An exposed isoleucine, set on a helix beside a glutamate and close to the edge of a strand, marks this binding site on the Peptidase C23 domain of the Citrus leaf blotch virus RNA replication polyprotein. Its partner is a helical minibinder of 76 residues.

Target sequence: YKNTCLINAFSKAMKRSKQAIIAKLKTVNSPFWSRYLSEGNGGSIEDCQSACEALDVTVDLNVNGKCVVLGKGALRISMALRNNHFSVIN

Starting binder sequence: MNEAAIERAARDVSDSERDRQAVIERTKEYIRQGGSREGFAETKQFIMRTAKRNGRNLSDDEAIVIQYQLINAILA

Modelled complex:
Amino acid sequence: YKNTCLINAFSKAMKRSKQAIIAKLKTVNSPFWSRYLSEGNGGSIEDCQSACEALDVTVDLNVNGKCVVLGKGALRISMALRNNHFSVIN
Amino acid sequence: MNEAAIERAARDVSDSERDRQAVIERTKEYIRQGGSREGFAETKQFIMRTAKRNGRNLSDDEAIVIQYQLINAILA
């Protein structure tokens, strides 16, 4: 569940297909994509940070009411992590 | 460094000033040593153990958030 929702959240927030997101992660050999392939679970906060680096985005992440900034990319998106589920905040 | 943000993040670990300073210094050490994946995991465990000694059972996610908050504030 968690690894699927993280790719879904980036797809929605960046307005790019899931396939385009996956292709970018593969092209830059992101550690997130490596873990996703080997474990079927790549939805940790560290995975979100790694994906931010690969996708050149900044995520304002709300984790159960605590906020943290991940990544240093030009595109800035807001996400929540609750009950092991990543979602986009509008 | 953003000193106020460092204090806020460390306060989530412990009410003890000694413990807060230990966590801050451990995080600075992690940064000085290049920020390895192994170093991140070790610092996370240090944060969780420190919190537990002070009656706080941080989840992995909570500890990771605190660690990124500290890193961001130290490097600010």
């Amino acid at each position: 569940y968690k690894n699927t929702c993280l790719i879904n959240a980036f797809s929605k927030a960046m307005k790019r297909s899931k396939q385009a997101i996956i292709a970018k992660l593969k092209t830059v050999n992101s550690p997130f994509w490596s873990r996703y392939l080997s474990e079927g679970n790549g939805g940790s906060i560290e995975d979100c940070q790694s994906a931010c680096e690969a996708l050149d985005v900044t995520v304002d992440l709300n984790v159960n009411g605590k906020c943290v900034v991940l990544g240093k990319g030009a595109l800035r998106i807001s996400m929540a992590l609750r009950n092991n589920h990543f979602s986009v905040i509008n | 460094m953003n000193e106020a943000a460092i204090e806020r993040a460390a306060r989530d670990v412990s009410d003890s000033e000694r413990d807060r300073q230990a966590v801050i210094e451990r995080t600075k050490e992690y940064i000085r040593q290049g920020g390895s994946r192994e170093g991140f995991a070790e610092t996370k465990q240090f944060i969780m153990r420190t919190a537990k000694r002070n009656g706080r059972n941080l989840s992995d996610d909570e500890a990771i958030v605190i660690q990124y908050q500290l890193i961001n504030a130290i490097l600010a």

The isoleucine is the target's I45, and D61, I64 and Y68 of binder helix 4 gather around it. From the same helix, V65, Q69 and N72 meet the target's strands. To either side, binder F40 rests on target E46 and binder D12 pairs with target K66.

All structures and binding effects here are computed predictions, not measurements. Each step alters the template, meaning the best design so far, and every change is in the binder.

The first step combines D61A, I64F and Y68M. All three original residues touch target I45, with I64 also reaching E46, and Y68 reaching Q49 and L70. Compared with the template, the changes produce far looser predicted binding. No reliable pose emerges, plausibly because the whole covering of I45 is reshaped at once.

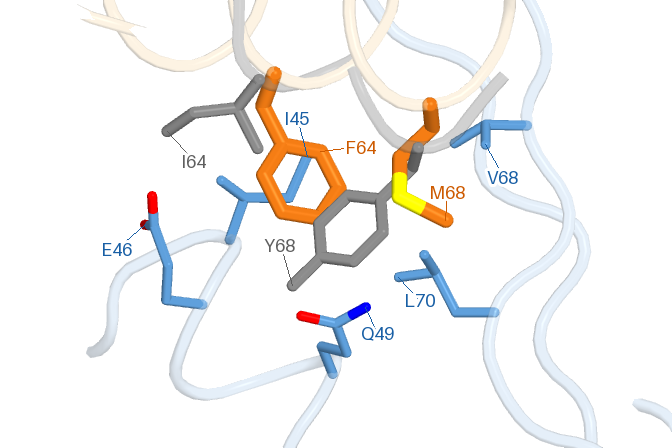
I64F and Y68M are shown with target I45, E46, Q49, V68 and L70, with old side chains gray, new ones orange and target residues blue. Throughout, dashed lines are the polar contacts of just the one model drawn; the discussion ignores those that don't recur across predictions.

Next, D12E lengthens the acid paired with target K66, while E17P and M48K replace residues without lasting target contact. Set against the template, predicted binding is about equivalent, and the changes are not kept. E12 preserves the salt bridge, suggesting that either acid serves. Binder E62 and V65 now touch K66, and binder R37 pairs with target D47, to no net benefit.

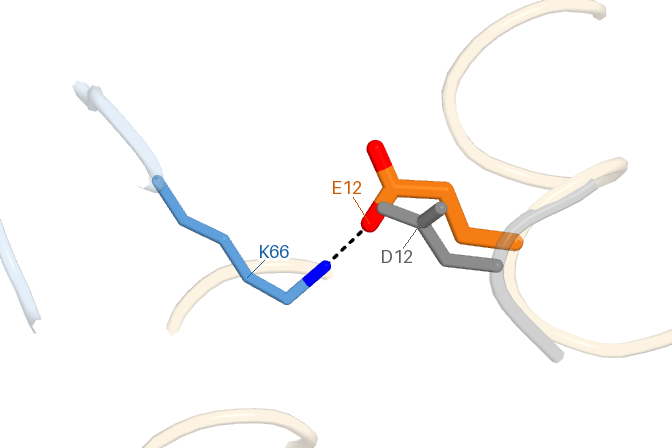
D12E is shown with target K66.

F40N, V65I, Y68T and N72F alter the ring on target E46, the valine on target V63 and V68, the tyrosine over target I45, and the asparagine bonded to the backbone of target V69. Against the template, this set is predicted to lose heavily on binding. The binder finds no dependable placement. Threonine lacks tyrosine's reach and a phenylalanine side chain cannot supply asparagine's hydrogen bond, so either could contribute.

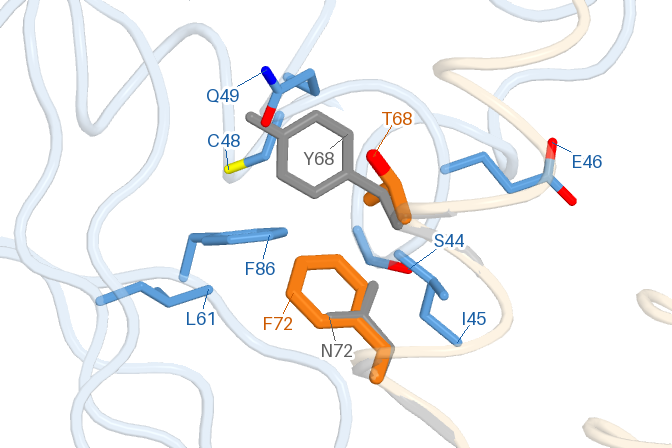
N72F and Y68T are shown with target S44, I45, E46, C48, Q49, L61 and F86, the old binder overlaid on the new pose.

N2D and E17P, both outside the interface, accompany I64A, which trims a side chain lying against target I45 and E46. The variant is expected to bind the target far better, and it becomes the template. A64 touches only I45, while binder K44 gains a salt bridge to E46 and binder R37 settles on target F32. The smaller residue may give the glutamate room to meet a charged partner, outweighing its new proximity to the binder's acidic D60. That is an inference, since I64A is never tried alone.

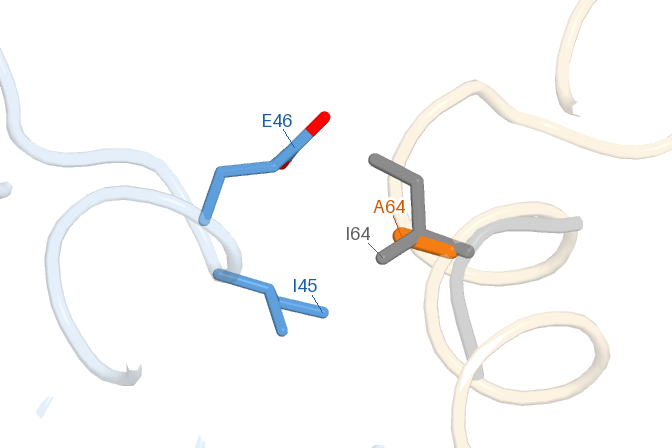
I64A is shown with target I45 and E46.

A4K, T27V, M48K and Q67L change one residue in each helix, none in steady contact with the target. In the model they render the binder less sticky, and they are dropped. The new side chains also stay clear of the target, yet binder R37 loses its contact with target F32, which points to an indirect effect.

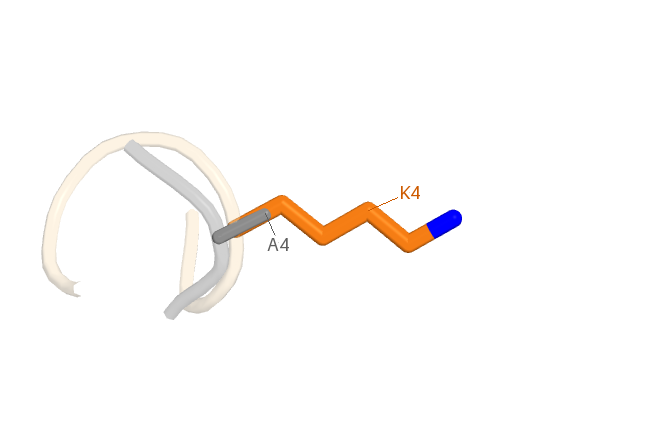
A4K is shown, with no target residue near enough to draw.

The next step joins M1P and E25D, away from the interface, to D12S, at the partner of target K66, and A64V, at the alanine on target I45. Checked computationally, the set looks like a downgrade. S12 only grazes K66. V64 reaches target E46 as isoleucine did, and binder K44 loses its bridge there while binder R37 leaves target F32. Branched bulk at position 64 may obstruct that bridge, though losing the acid at position 12 could matter too.

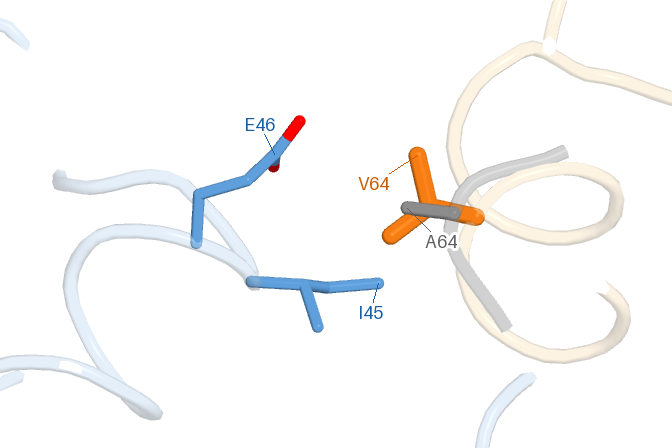
A64V is shown with target I45 and E46.

M1P returns with Y30H and F40M, where only the original F40 touches the target, at E46. Compared with the template, these changes produce roughly equivalent predicted binding and are not adopted. M40 scarcely reaches E46, while binder Y68 picks up a contact with it. An aromatic ring at position 40 therefore seems dispensable.

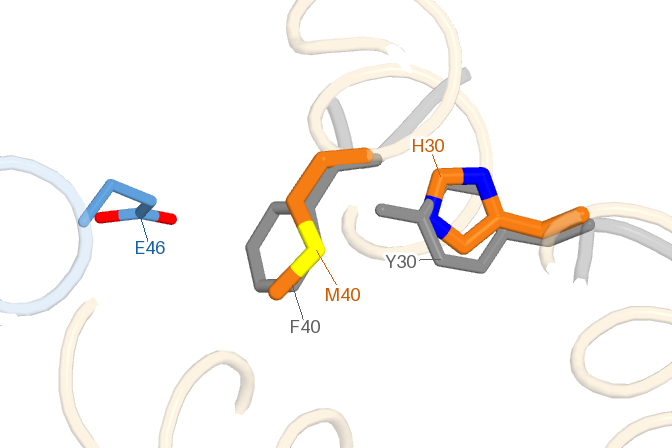
F40M and Y30H are shown with target E46.

F40K and K44F replace partners of target E46, while V65F and Y68D replace residues covering target V63, V68, I45 and L70. Versus the template, computed binding is far weaker, with no trustworthy pose. The likely costs are several: a salt bridge becomes impossible, a large ring takes a valine's space, and a carboxylate faces a mostly hydrophobic surface.

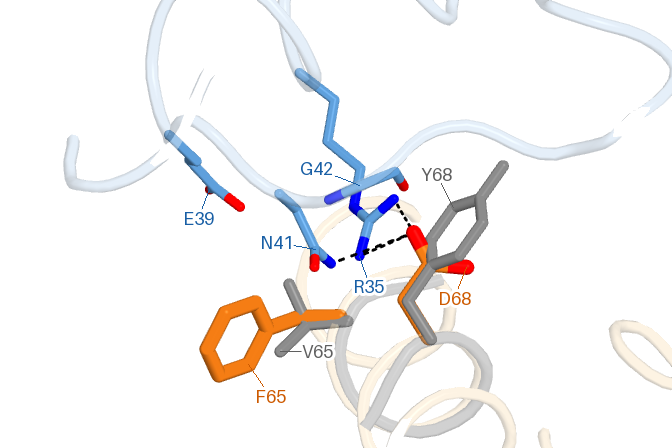
Y68D and V65F are shown with target R35, E39, N41 and G42, the old binder overlaid on the new pose.

D12E, Y30F, E62D and Q69N follow. D12 pairs with target K66, Q69 bonds to the backbone of target C67 and leans on V68, and the other two have no steady partner. Against the template, the set likely ties on predicted binding, so the template stands. N69 keeps both contacts, suggesting that a shorter amide suffices. D62 takes over the K66 salt bridge as E12 withdraws, and binder Y68 spreads onto target E46 and V68 while binder R37 leaves target F32.

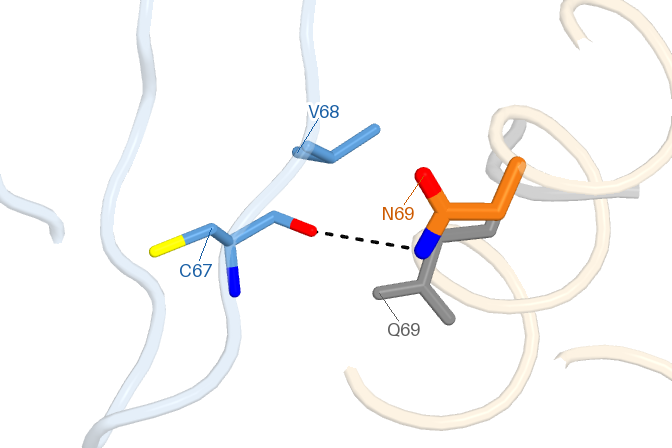
Q69N is shown with target C67 and V68.

A5E, V23I and R53K all replace residues that have no regular contact with the target. This variant is predicted to bind worse. The replacements gain no contacts, but binder R8 now lies near target K66. Repulsion between those positive charges may contribute, though it cannot be traced to a particular change.

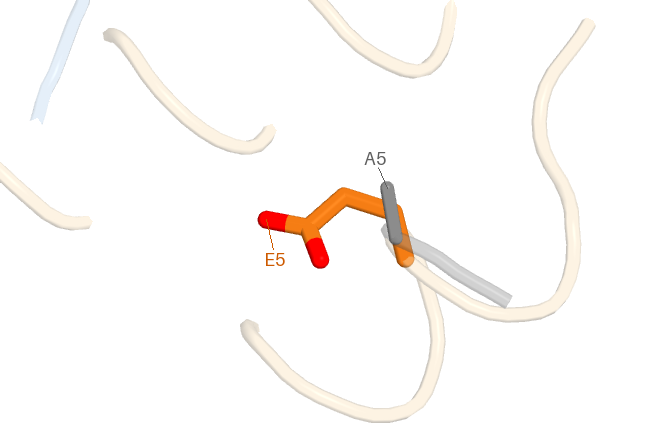
A5E is shown, with no target residue within drawing range.

A4K and R53K, both off the interface, are then combined with D12E at the partner of target K66. The changes probably leave the modelled binder less sticky toward the target, and they are set aside. E12 retains the salt bridge and no other contact shifts, so the interface offers no explanation.

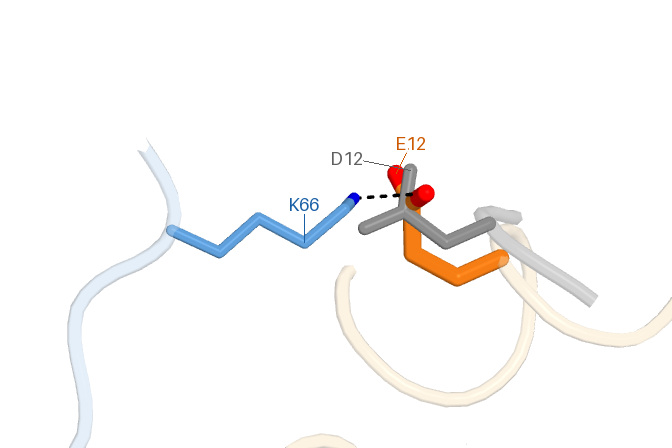
D12E is drawn beside target K66.

D12E, Y30F and E62D now recur with Q69 left intact; of the replaced residues, only D12 engages the target, at K66. On computation, the trio looks like a downgrade. E12 holds K66, D62 finds no partner, and binder R37 slides from target F32 to P31. Since the same trio with Q69N ties the template, asparagine at position 69 appears to help in this background.

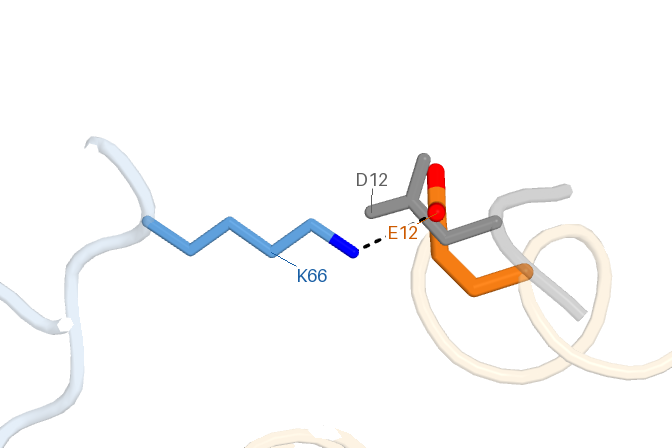
D12E appears with target K66.

F40N, A64V and Y68H alter the residues lying on target E46, I45, Q49 and L70. Relative to the template, they produce much looser predicted binding and no credible pose. Histidine offers a smaller, more polar ring than tyrosine, and valine restores bulk at position 64. Both may spoil the fit, although their effects cannot be separated from that of F40N.

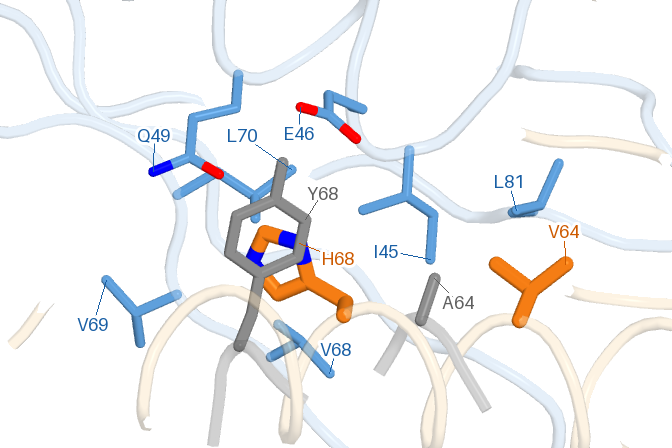
Y68H and A64V are shown with target I45, E46, Q49, V68, V69, L70 and L81.

F40M, at the ring on target E46, next comes with S16D, K52R and Q67G, at positions without steady contact. Versus the template, predicted binding is stronger, and all four changes are carried forward. M40 rests on E46, binder K44 and Y68 close in on it, and binder R37 gains a hydrogen bond to its backbone. This fuller enclosure may explain the gain. F40M was earlier part of a tie, so its companions may help by adjusting how the helices sit.

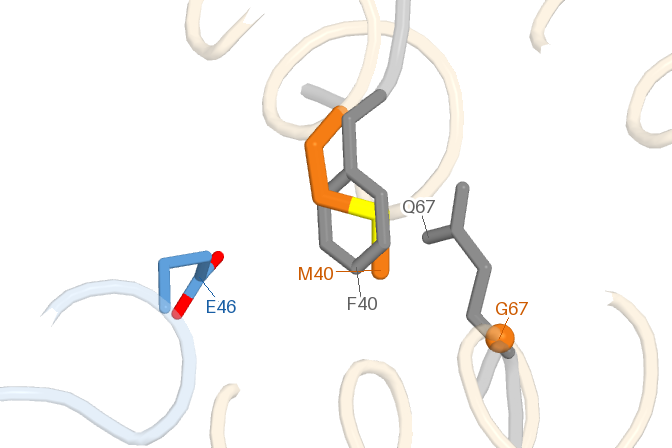
F40M and Q67G are shown with target E46.

R37D, K44H, A64R and Y68V come together. By now R37 touches target F32, hydrogen-bonds to S50 and the E46 backbone, and pairs with D47; K44 bridges to target E46, and A64 and Y68 cover target I45. Against the template, the set is expected to lose badly on binding, and its pose is uncertain. Plausibly, the target's acids lose their positive partners, arginine crowds I45, and valine covers too little.

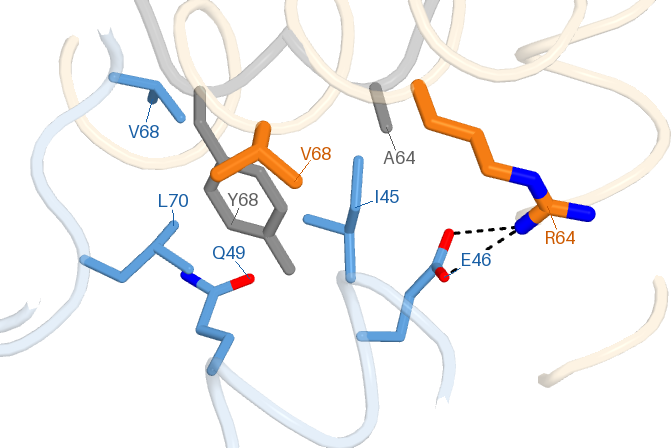
Y68V and A64R are shown with target I45, E46, Q49, V68 and L70.

T27V, G35E and T43V replace two helical threonines and a loop glycine, none steadily touching the target. The variant is predicted to bind slightly better and becomes the template. E35 just brushes target K72, perhaps adding a weak attraction, and the valines may firm up the binder's own packing. Binder V65, Y68 and N72 gain packing against target K66, V68 and V69 respectively, while M40 leaves target E46 and Q69 leaves target V68.

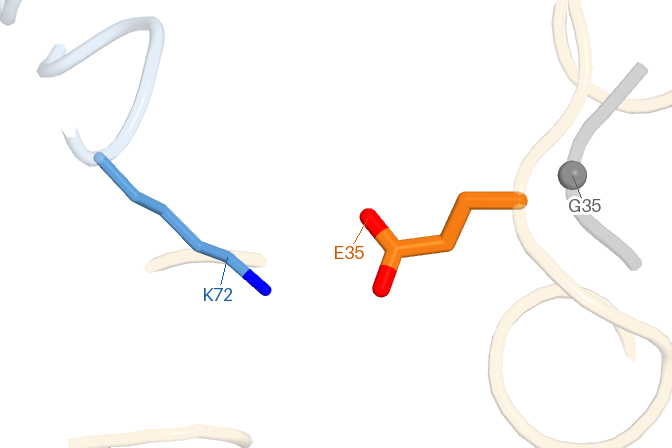
G35E is shown with target K72.

D61K, V65A and N72F change the aspartate on target I45, the valine on target V63, K66 and V68, and the asparagine bonded to the backbone of target V69. They render the binder far less sticky in the prediction, with no settled pose. Binder Y68 is still present, so it apparently cannot hold the interface when a neighbouring charge is reversed and the grip on the strands is pared back.

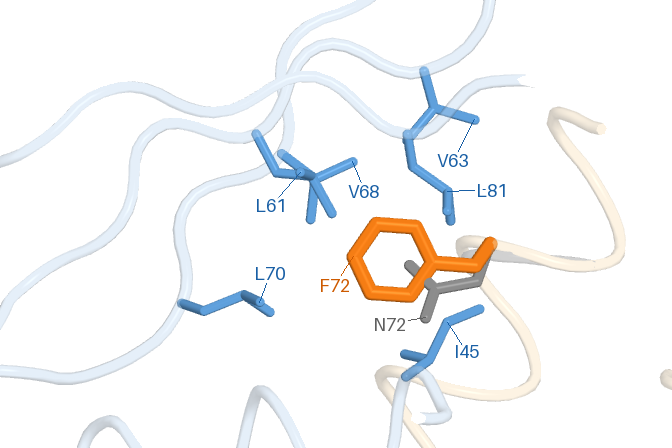
N72F is shown with target I45, L61, V63, V68, L70 and L81, the old binder overlaid on the new pose.

The best design carries N2D, S16D, E17P, T27V, G35E, F40M, T43V, K52R, I64A and Q67G, and it is predicted to bind far better than the starting binder.

Final binder sequence: MDEAAIERAARDVSDDPRDRQAVIERVKEYIRQGESREGMAEVKQFIMRTARRNGRNLSDDEAAVIGYQLINAILA

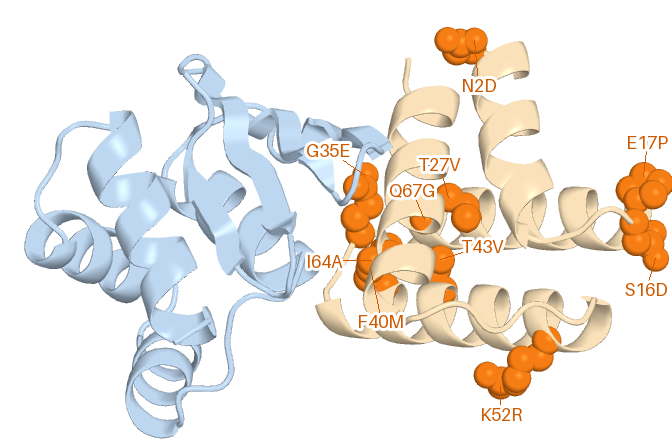
The final complex is shown with the target pale blue, the binder pale orange and side chains that differ from the start as orange spheres.

The predictions favor a binder whose helix 4 fits closely over target I45 and the neighbouring strands. That means a broad tyrosine at position 68, a compact hydrophobic valine at 65 and a small alanine at 64, with D61 alongside. Amides at 69 and 72 bond to the backbone of target C67 and V69, and either glutamine or asparagine appears to serve at 69.

Around that core, the predictions favor complementary charge: binder K44 and R37 for target E46 and D47, and an acid, usually at position 12, for target K66. Position 40 accepts phenylalanine or methionine. They disfavor added bulk at 64, a smaller or charged residue at 68, phenylalanine at 72, and a positive charge near K66. Because the changes come in groups, these preferences are better supported as a pattern than at any single position.